# Sequence changes at a nanobody interface with an archaeal CRM domain

The target is a CRM domain-containing protein from an unclassified member of Candidatus Bathyarchaeota, possibly one domain of a longer chain: MTIPLEKLRRLRAQAHGLKPLVQIGKEGVTEAQVETIKRHLDHHELIKVKFNEHKDQRRELSAIIAEKTGSEQVSLTGNTLTLYRANPDPAKRKVSP

The binder is a nanobody of 119 residues, and its starting sequence is: QVQLVESGGGLVQPGGSLRLSCAASGSISRFVLMGWYRQAPGEQRESVASMFISKMQLYADSVKGRFTISRDNAKNTVALQMNSLKPEDTAVYYCHALFFEGDRKESYWGQGTQVTVSS

Computed backbone of the complex, before any changes:
Amino acid sequence: MTIPLEKLRRLRAQAHGLKPLVQIGKEGVTEAQVETIKRHLDHHELIKVKFNEHKDQRRELSAIIAEKTGSEQVSLTGNTLTLYRANPDPAKRKVSP
Amino acid sequence: QVQLVESGGGLVQPGGSLRLSCAASGSISRFVLMGWYRQAPGEQRESVASMFISKMQLYADSVKGRFTISRDNAKNTVALQMNSLKPEDTAVYYCHALFFEGDRKESYWGQGTQVTVSS
């Protein structure tokens, strides 16, 4: 449930300067976006998702995205959600939390 | 504390229909998500259908076009209409809900209801 503070700090430092790979538009969170986010997490492990729409619901939508993608919410700053999920194959891991 | 109560499971022939219902009871602040997961023997629990606070809906590919999730906002209930049922849909179906209680995200599960599709 609660991510250790030390892990959060390391992940946030590593996320600095990353550009969003996924944008949430008028259609909100869709099945296609969930699958796209999962694919980005498999490849990058640490990604950003930007809310272009539904900004008033970004707290709730961030929780939904994390749940549906099996990822950890690292931060929600402004309209940008940062997500982390370690690659299940240890040999492919790039991010050191 | 929230309790989720499922109903509507049972035995049905292939091609038949069932309607599952899930009611939330207890103290709740706000739904974030309500939906259904299922688990067949020897399998991992998988998401079937979900409805968000924004009324957006997600479905597993295997059930699209056959299952429909709906919500009665006044009653904090969610239903799953299951049509054109197949033996592969046989599983225990669990109601699932995410809520915020203050600043905390909380996840709740029902006890499950058996759906069996068999000729």

Residues are numbered sequentially along each chain, so the nanobody numbers do not follow an antibody scheme. All structures here are computed, and the effect of each mutation is judged from a structure prediction model's confidence in the interface; nothing is measured. Whether any of these designs really binds is unknown.

## The target site and the starting interface

CRM domains are generally known as RNA-binding modules. The site on this one combines a loop (Gly28, Val29, Thr30), the start of a helix (Glu31, Val34), a second loop contributing His54 and Gln57, and a longer helix running from Arg59 to Lys68. Its nonpolar surface, including Val29, Leu61, Ala63 and Ile64, is bordered by charged residues: Glu31, Arg59, Glu60, Glu67 and Lys68.

In the starting model, the nanobody covers the nonpolar surface with Val32 of CDR1, Phe52 and Met56 of CDR2, and Phe100 of CDR3. Around them, binder Arg30 forms a salt bridge with target Glu60, binder Ser47 and Ser50 hydrogen-bond to target Lys68, and the backbones of binder Gly102 and Asp103 hydrogen-bond to target Arg59.

## CDR2, from Leu58 to the loop tip

The design L58V shortens a nonpolar side chain near the end of CDR2. In the parent sequence, Leu58 lies against target Thr30, Glu31 and Lys68. The mutation is strongly disfavored by the calculation, and the parent sequence stays in place. The model finds no reliable placement for this variant, so there are no new contacts to read. Valine is smaller than leucine and may fill this spot poorly.

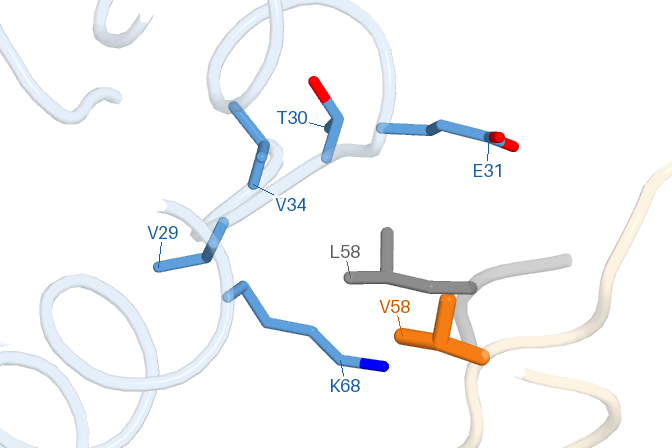
Close-up of L58V with the old side chain in gray, the new one in orange and target residues Val29, Thr30, Glu31, Val34 and Lys68 in blue. The close-ups each come from a single predicted structure, whose polar contacts are dashed; the text goes by what most predictions agree on, which may be fewer bonds.

The design S54G removes a small polar side chain at the CDR2 tip, where Ser54 only grazes target Gln57. It is a better predicted binder than its parent, so Gly54 is carried forward. Gly54 itself keeps no lasting contact, but neighboring Ile53 now reaches target Gln57 and Leu61, and Lys105 of CDR3 meets target Ala63. Glycine's greater backbone freedom may let the loop settle more closely.

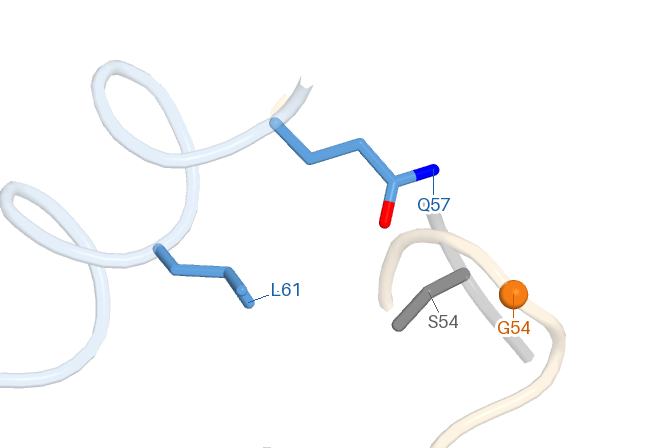
Close-up of S54G, with target residues Gln57 and Leu61.

Next to that glycine, the design I53S replaces a nonpolar side chain with a small polar one. Ile53 touches target Gln57, Glu60 and Leu61 in the parent sequence. Predicted affinity is essentially unchanged, and the parent sequence is kept. Ser53 makes only slight contact with those residues and Ile64, and the contact between binder Lys105 and target Ala63 disappears. The Ile53 contacts therefore seem to contribute little to the prediction.

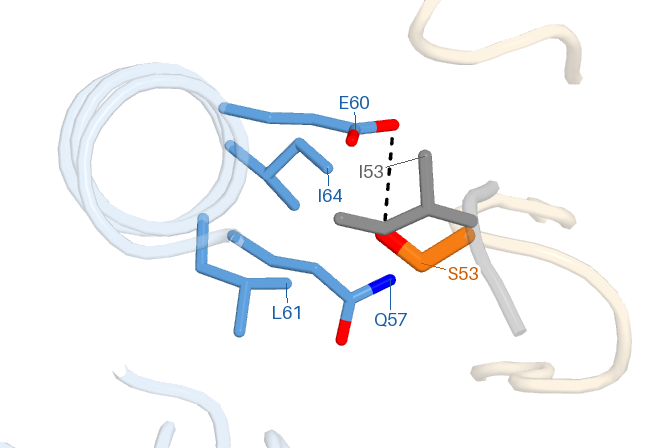
Close-up of I53S, with target residues Gln57, Glu60, Leu61 and Ile64.

## CDR3 at Arg59 and CDR2 at Gly28

The design F100Y adds a hydroxyl group to an aromatic ring in CDR3. Phe100 rests on target Arg59 and Glu60. The result is a poorer predicted binder, and Phe100 remains. Tyr100 still touches Arg59 but no longer Glu60. The added polarity may be unwelcome where the ring is otherwise nonpolar.

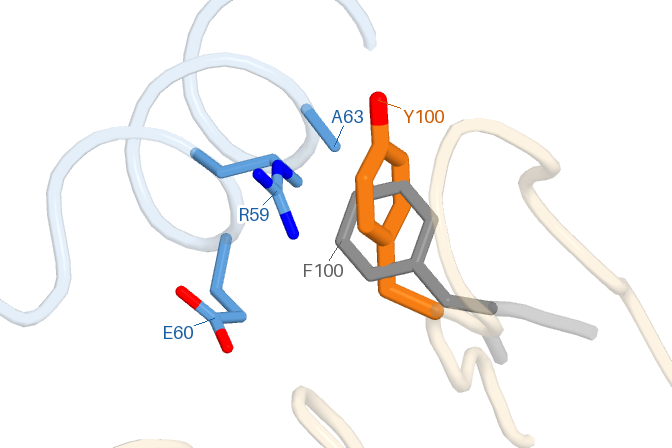
Close-up of F100Y, with target residues Arg59, Glu60 and Ala63.

The design M56H exchanges a flexible nonpolar side chain in CDR2 for a polar aromatic one. In the parent sequence, Met56 sits against target Gly28. This mutation is expected to hurt binding and is not carried forward. His56 makes only marginal contact with target Glu27 and His54. Elsewhere, binder Val32 and Leu33 both lose target Ile64, and binder Lys105 loses Ala63. Histidine's polarity probably suits this spot less well than methionine's nonpolar chain.

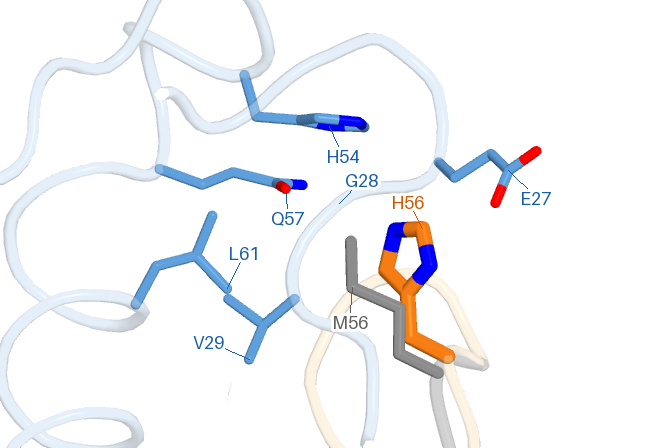
Close-up of M56H, with target residues Glu27, Gly28, Val29, His54, Gln57 and Leu61.

## The nonpolar surface around Ile64

The design I53V returns to the CDR2 tip with a milder change, trimming Ile53 while keeping it nonpolar. The parent side chain touches target Gln57, Glu60 and Leu61. The calculation sees no real difference, and Ile53 stays. Val53 keeps all three contacts, a conservative outcome in line with the similar chemistry of the two residues.

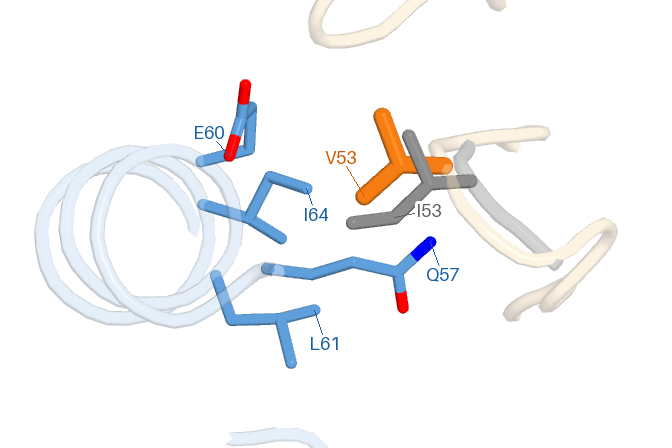
Close-up of I53V, with target residues Gln57, Glu60, Leu61 and Ile64.

In CDR1, the design V32N puts a polar amide where Val32 lies against target Glu60 and Ile64. Predicted affinity falls sharply, and the parent sequence is retained. No dependable pose emerges for Asn32, so its contacts cannot be described. A likely reason is the cost of placing a polar group beside nonpolar Ile64.

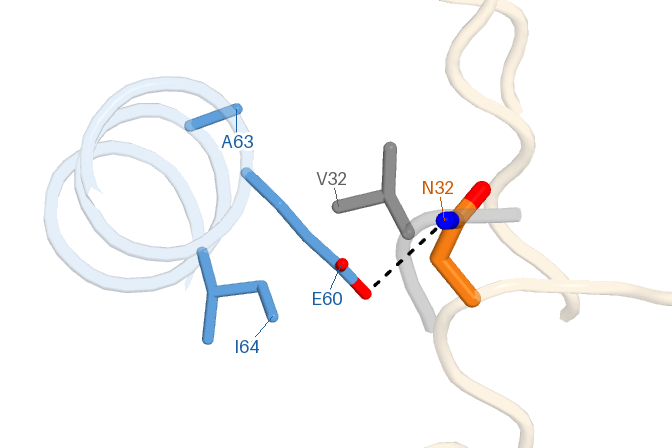
Close-up of V32N, with target residues Glu60, Ala63 and Ile64.

The design F52Y adds a hydroxyl group to a CDR2 ring that covers target Val29, Leu61 and Ile64. It is a poorer predicted binder, so Phe52 stays. Tyr52 keeps those three contacts, and its side chain even gains a hydrogen bond to the backbone of Val29. Meanwhile, the hydrogen bond between binder Tyr37 and target Glu67 is lost. The contacts do not settle the matter, though the hydroxyl may be costly on so nonpolar a surface.

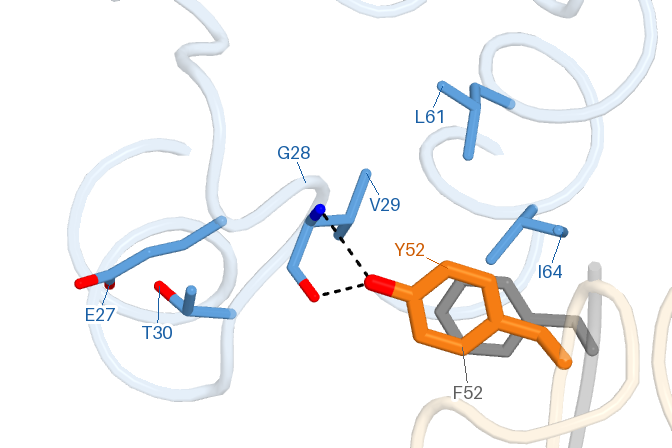
Close-up of F52Y, with target residues Glu27, Gly28, Val29, Thr30, Leu61 and Ile64.

## CDR3 and CDR1 along the long helix

The design L98N changes a nonpolar CDR3 residue into a polar one of similar size. Leu98 rests against target Glu67 in the parent sequence. The mutation is heavily disfavored by the calculation and is dropped. The model does not settle on a trustworthy arrangement for Asn98. Since size barely changes, the loss of nonpolar character is the likelier problem.

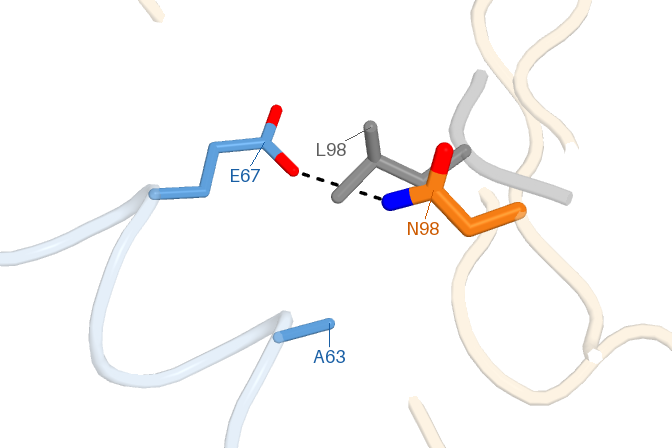
Close-up of L98N, with target residues Ala63 and Glu67.

The design L33I keeps the same atoms in CDR1 but moves the side chain's branch closer to the backbone. Leu33 touches target Ile64. Predicted affinity falls, and Leu33 is kept. Ile33 still meets Ile64, but binder His96 loses its contact with target Glu67, and binder Lys105 loses Ala63. With polarity unchanged, the altered shape is the plausible cause.

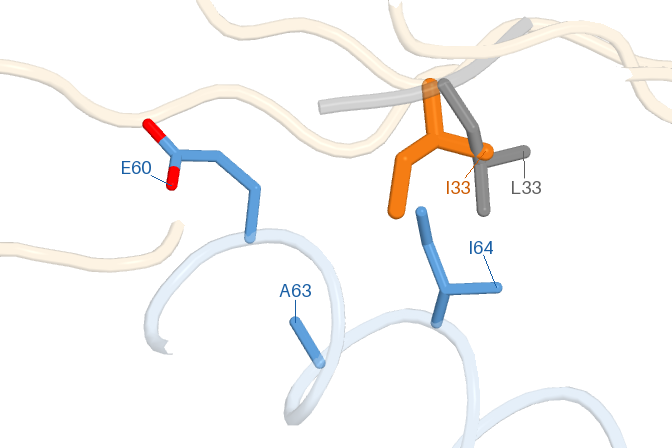
Close-up of L33I, with target residues Glu60, Ala63 and Ile64.

## Leu58 between Glu31 and Lys68

The design L58K places a long, positively charged side chain where Leu58 touches target Thr30, Glu31 and Lys68. It is a far poorer predicted binder, and the parent sequence stands. No credible pose is available for Lys58. One target neighbor is negative and another positive, so charge attraction alone offers no clear forecast; the loss of a nonpolar side chain is the simpler explanation.

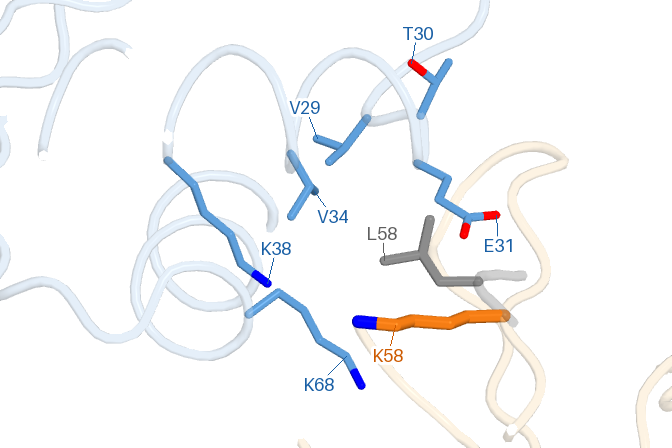
Close-up of L58K, with target residues Val29, Thr30, Glu31, Val34, Lys38 and Lys68.

The design L58D tests the opposite charge at the same position, against the same three target residues. It too is expected to hurt badly, and Leu58 remains. Again the model gives no pose that can be relied on. Aspartate is short as well as charged, so it probably cannot replace leucine's nonpolar contact here.

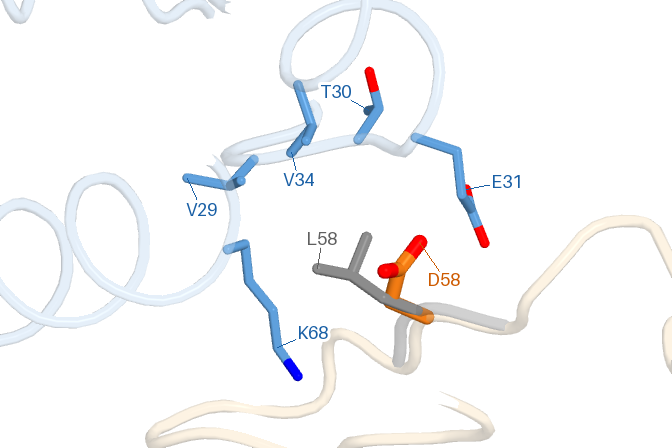
Close-up of L58D, laid onto the earlier design's pose, with target residues Val29, Thr30, Glu31, Val34 and Lys68.

## CDR3 beside Arg59

The design F100L swaps the CDR3 ring for a smaller, nonringed but still nonpolar side chain. Phe100 lies on target Arg59 and Glu60. Predicted affinity rises, and Leu100 enters the parent sequence. Leu100 keeps both contacts and adds Ala63. Nearby, binder Lys105 forms a salt bridge with target Glu67 and binder Ser107 hydrogen-bonds to it, while binder Tyr37 gives up its own bond to Glu67. A compact nonpolar side chain may simply fit better.

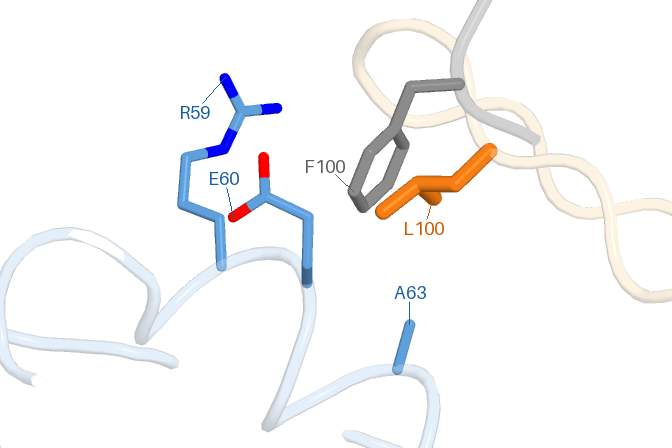
Close-up of F100L, with target residues Arg59, Glu60 and Ala63.

The design D103E lengthens an acidic CDR3 side chain without changing its charge. Asp103 has no lasting target contact in this parent sequence, although its backbone hydrogen-bonds to Arg59 in the starting design. The prediction is nearly the same either way, and Asp103 is kept. Glu103 makes no lasting contact either; the one gain is a hydrogen bond from binder Tyr37 to target Lys68. A same-charge change away from the target would be expected to matter little.

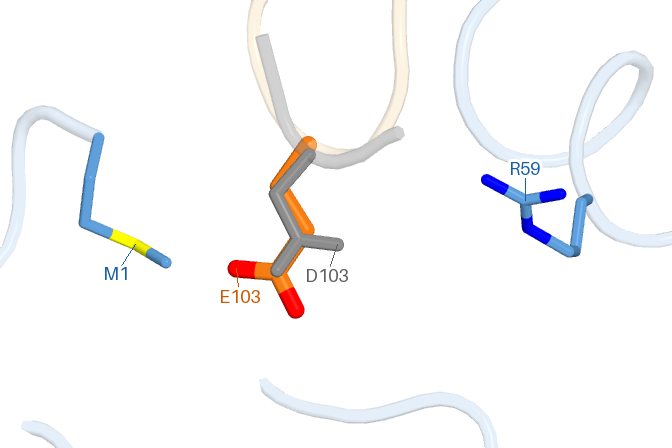
Close-up of D103E, with target residues Met1 and Arg59.

## CDR1 from Arg30 to Val32

The design F31L replaces an aromatic CDR1 residue that has no lasting contact with the target. It is favored by the calculation, and Leu31 is carried forward. Leu31 does not touch the target either. The gains are elsewhere: binder Tyr37 hydrogen-bonds to target Lys68, binder Leu98 reaches Ile64, and binder Lys105 reaches Ala66. The effect must be indirect, and the contacts do not show how it arises.

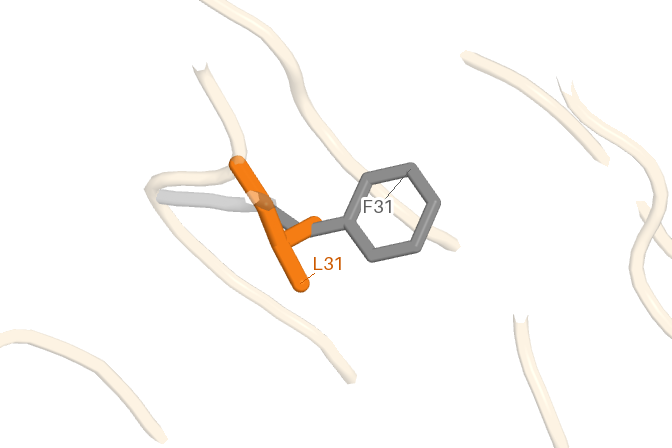
Close-up of F31L, where no target residue is close enough to be drawn.

The design V32I enlarges the nonpolar side chain next door. Val32 touches target Glu60 in this parent sequence. The mutation is expected to help, and Ile32 is adopted. Ile32 keeps Glu60 and also meets Ile64, where its extra carbon probably adds nonpolar contact.

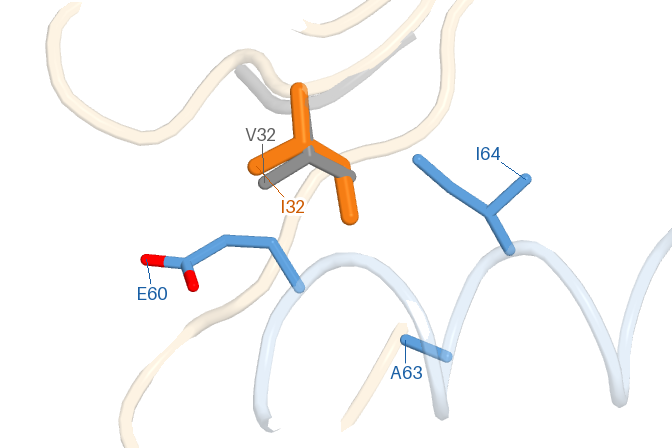
Close-up of V32I, with target residues Glu60, Ala63 and Ile64.

The design R30K exchanges one positively charged CDR1 side chain for another. Arg30 pairs with target Glu60 in the starting design but has no lasting contact in this parent sequence. Predicted affinity holds level, and Arg30 stays. Lys30 makes no lasting contact either, which fits a change that preserves charge at a position off the interface.

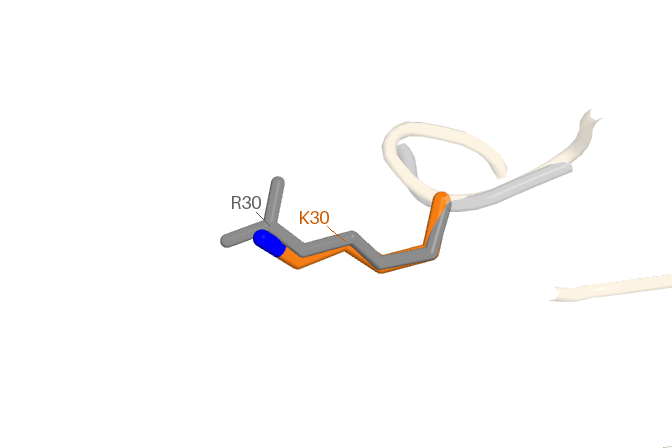
Close-up of R30K, where no target residue is close enough to be drawn.

## The overall best design

The best design carries S54G, F100L, F31L and V32I, and is a far better predicted binder than the starting sequence: QVQLVESGGGLVQPGGSLRLSCAASGSISRLILMGWYRQAPGEQRESVASMFIGKMQLYADSVKGRFTISRDNAKNTVALQMNSLKPEDTAVYYCHALFLEGDRKESYWGQGTQVTVSS

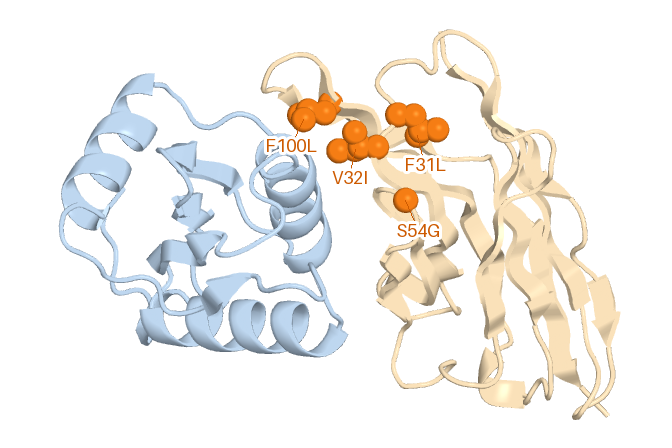
The whole complex, with the target in pale blue, the binder in pale orange and the side chains that differ from the start as orange spheres.

## What this target wants from a binder

The predictions favor a nonpolar center that matches the surface around target Leu61, Ala63 and Ile64. Position 32 prefers isoleucine to valine and strongly disfavors asparagine. Position 33 prefers leucine to isoleucine, so shape matters as well as polarity. Position 52 favors phenylalanine over tyrosine, even though tyrosine gains a hydrogen bond. Position 98 calls for leucine rather than asparagine, and position 56 for methionine rather than histidine.

Position 58, beside target Thr30, Glu31 and Lys68, is the least forgiving: valine, lysine and aspartate all fare far worse than leucine. Position 100, against Arg59 and Glu60, favors leucine over phenylalanine, and phenylalanine over tyrosine.

Other positions are looser. Isoleucine, valine and serine score alike at position 53, as do arginine and lysine at 30, and aspartate and glutamate at 103. Glycine at 54 and leucine at 31 are favored without touching the target, so loop behavior probably matters too, though the reason remains uncertain.

Around the center, the best model pairs polar groups with the charged border: binder Lys105 with Glu67, Lys64 with Glu31, and Tyr37, Ser47 and Ser50 with Lys68. None of these binder residues was varied, so their importance is untested. The main thing to avoid, as the predictions have it, is polarity or charge in the nonpolar center.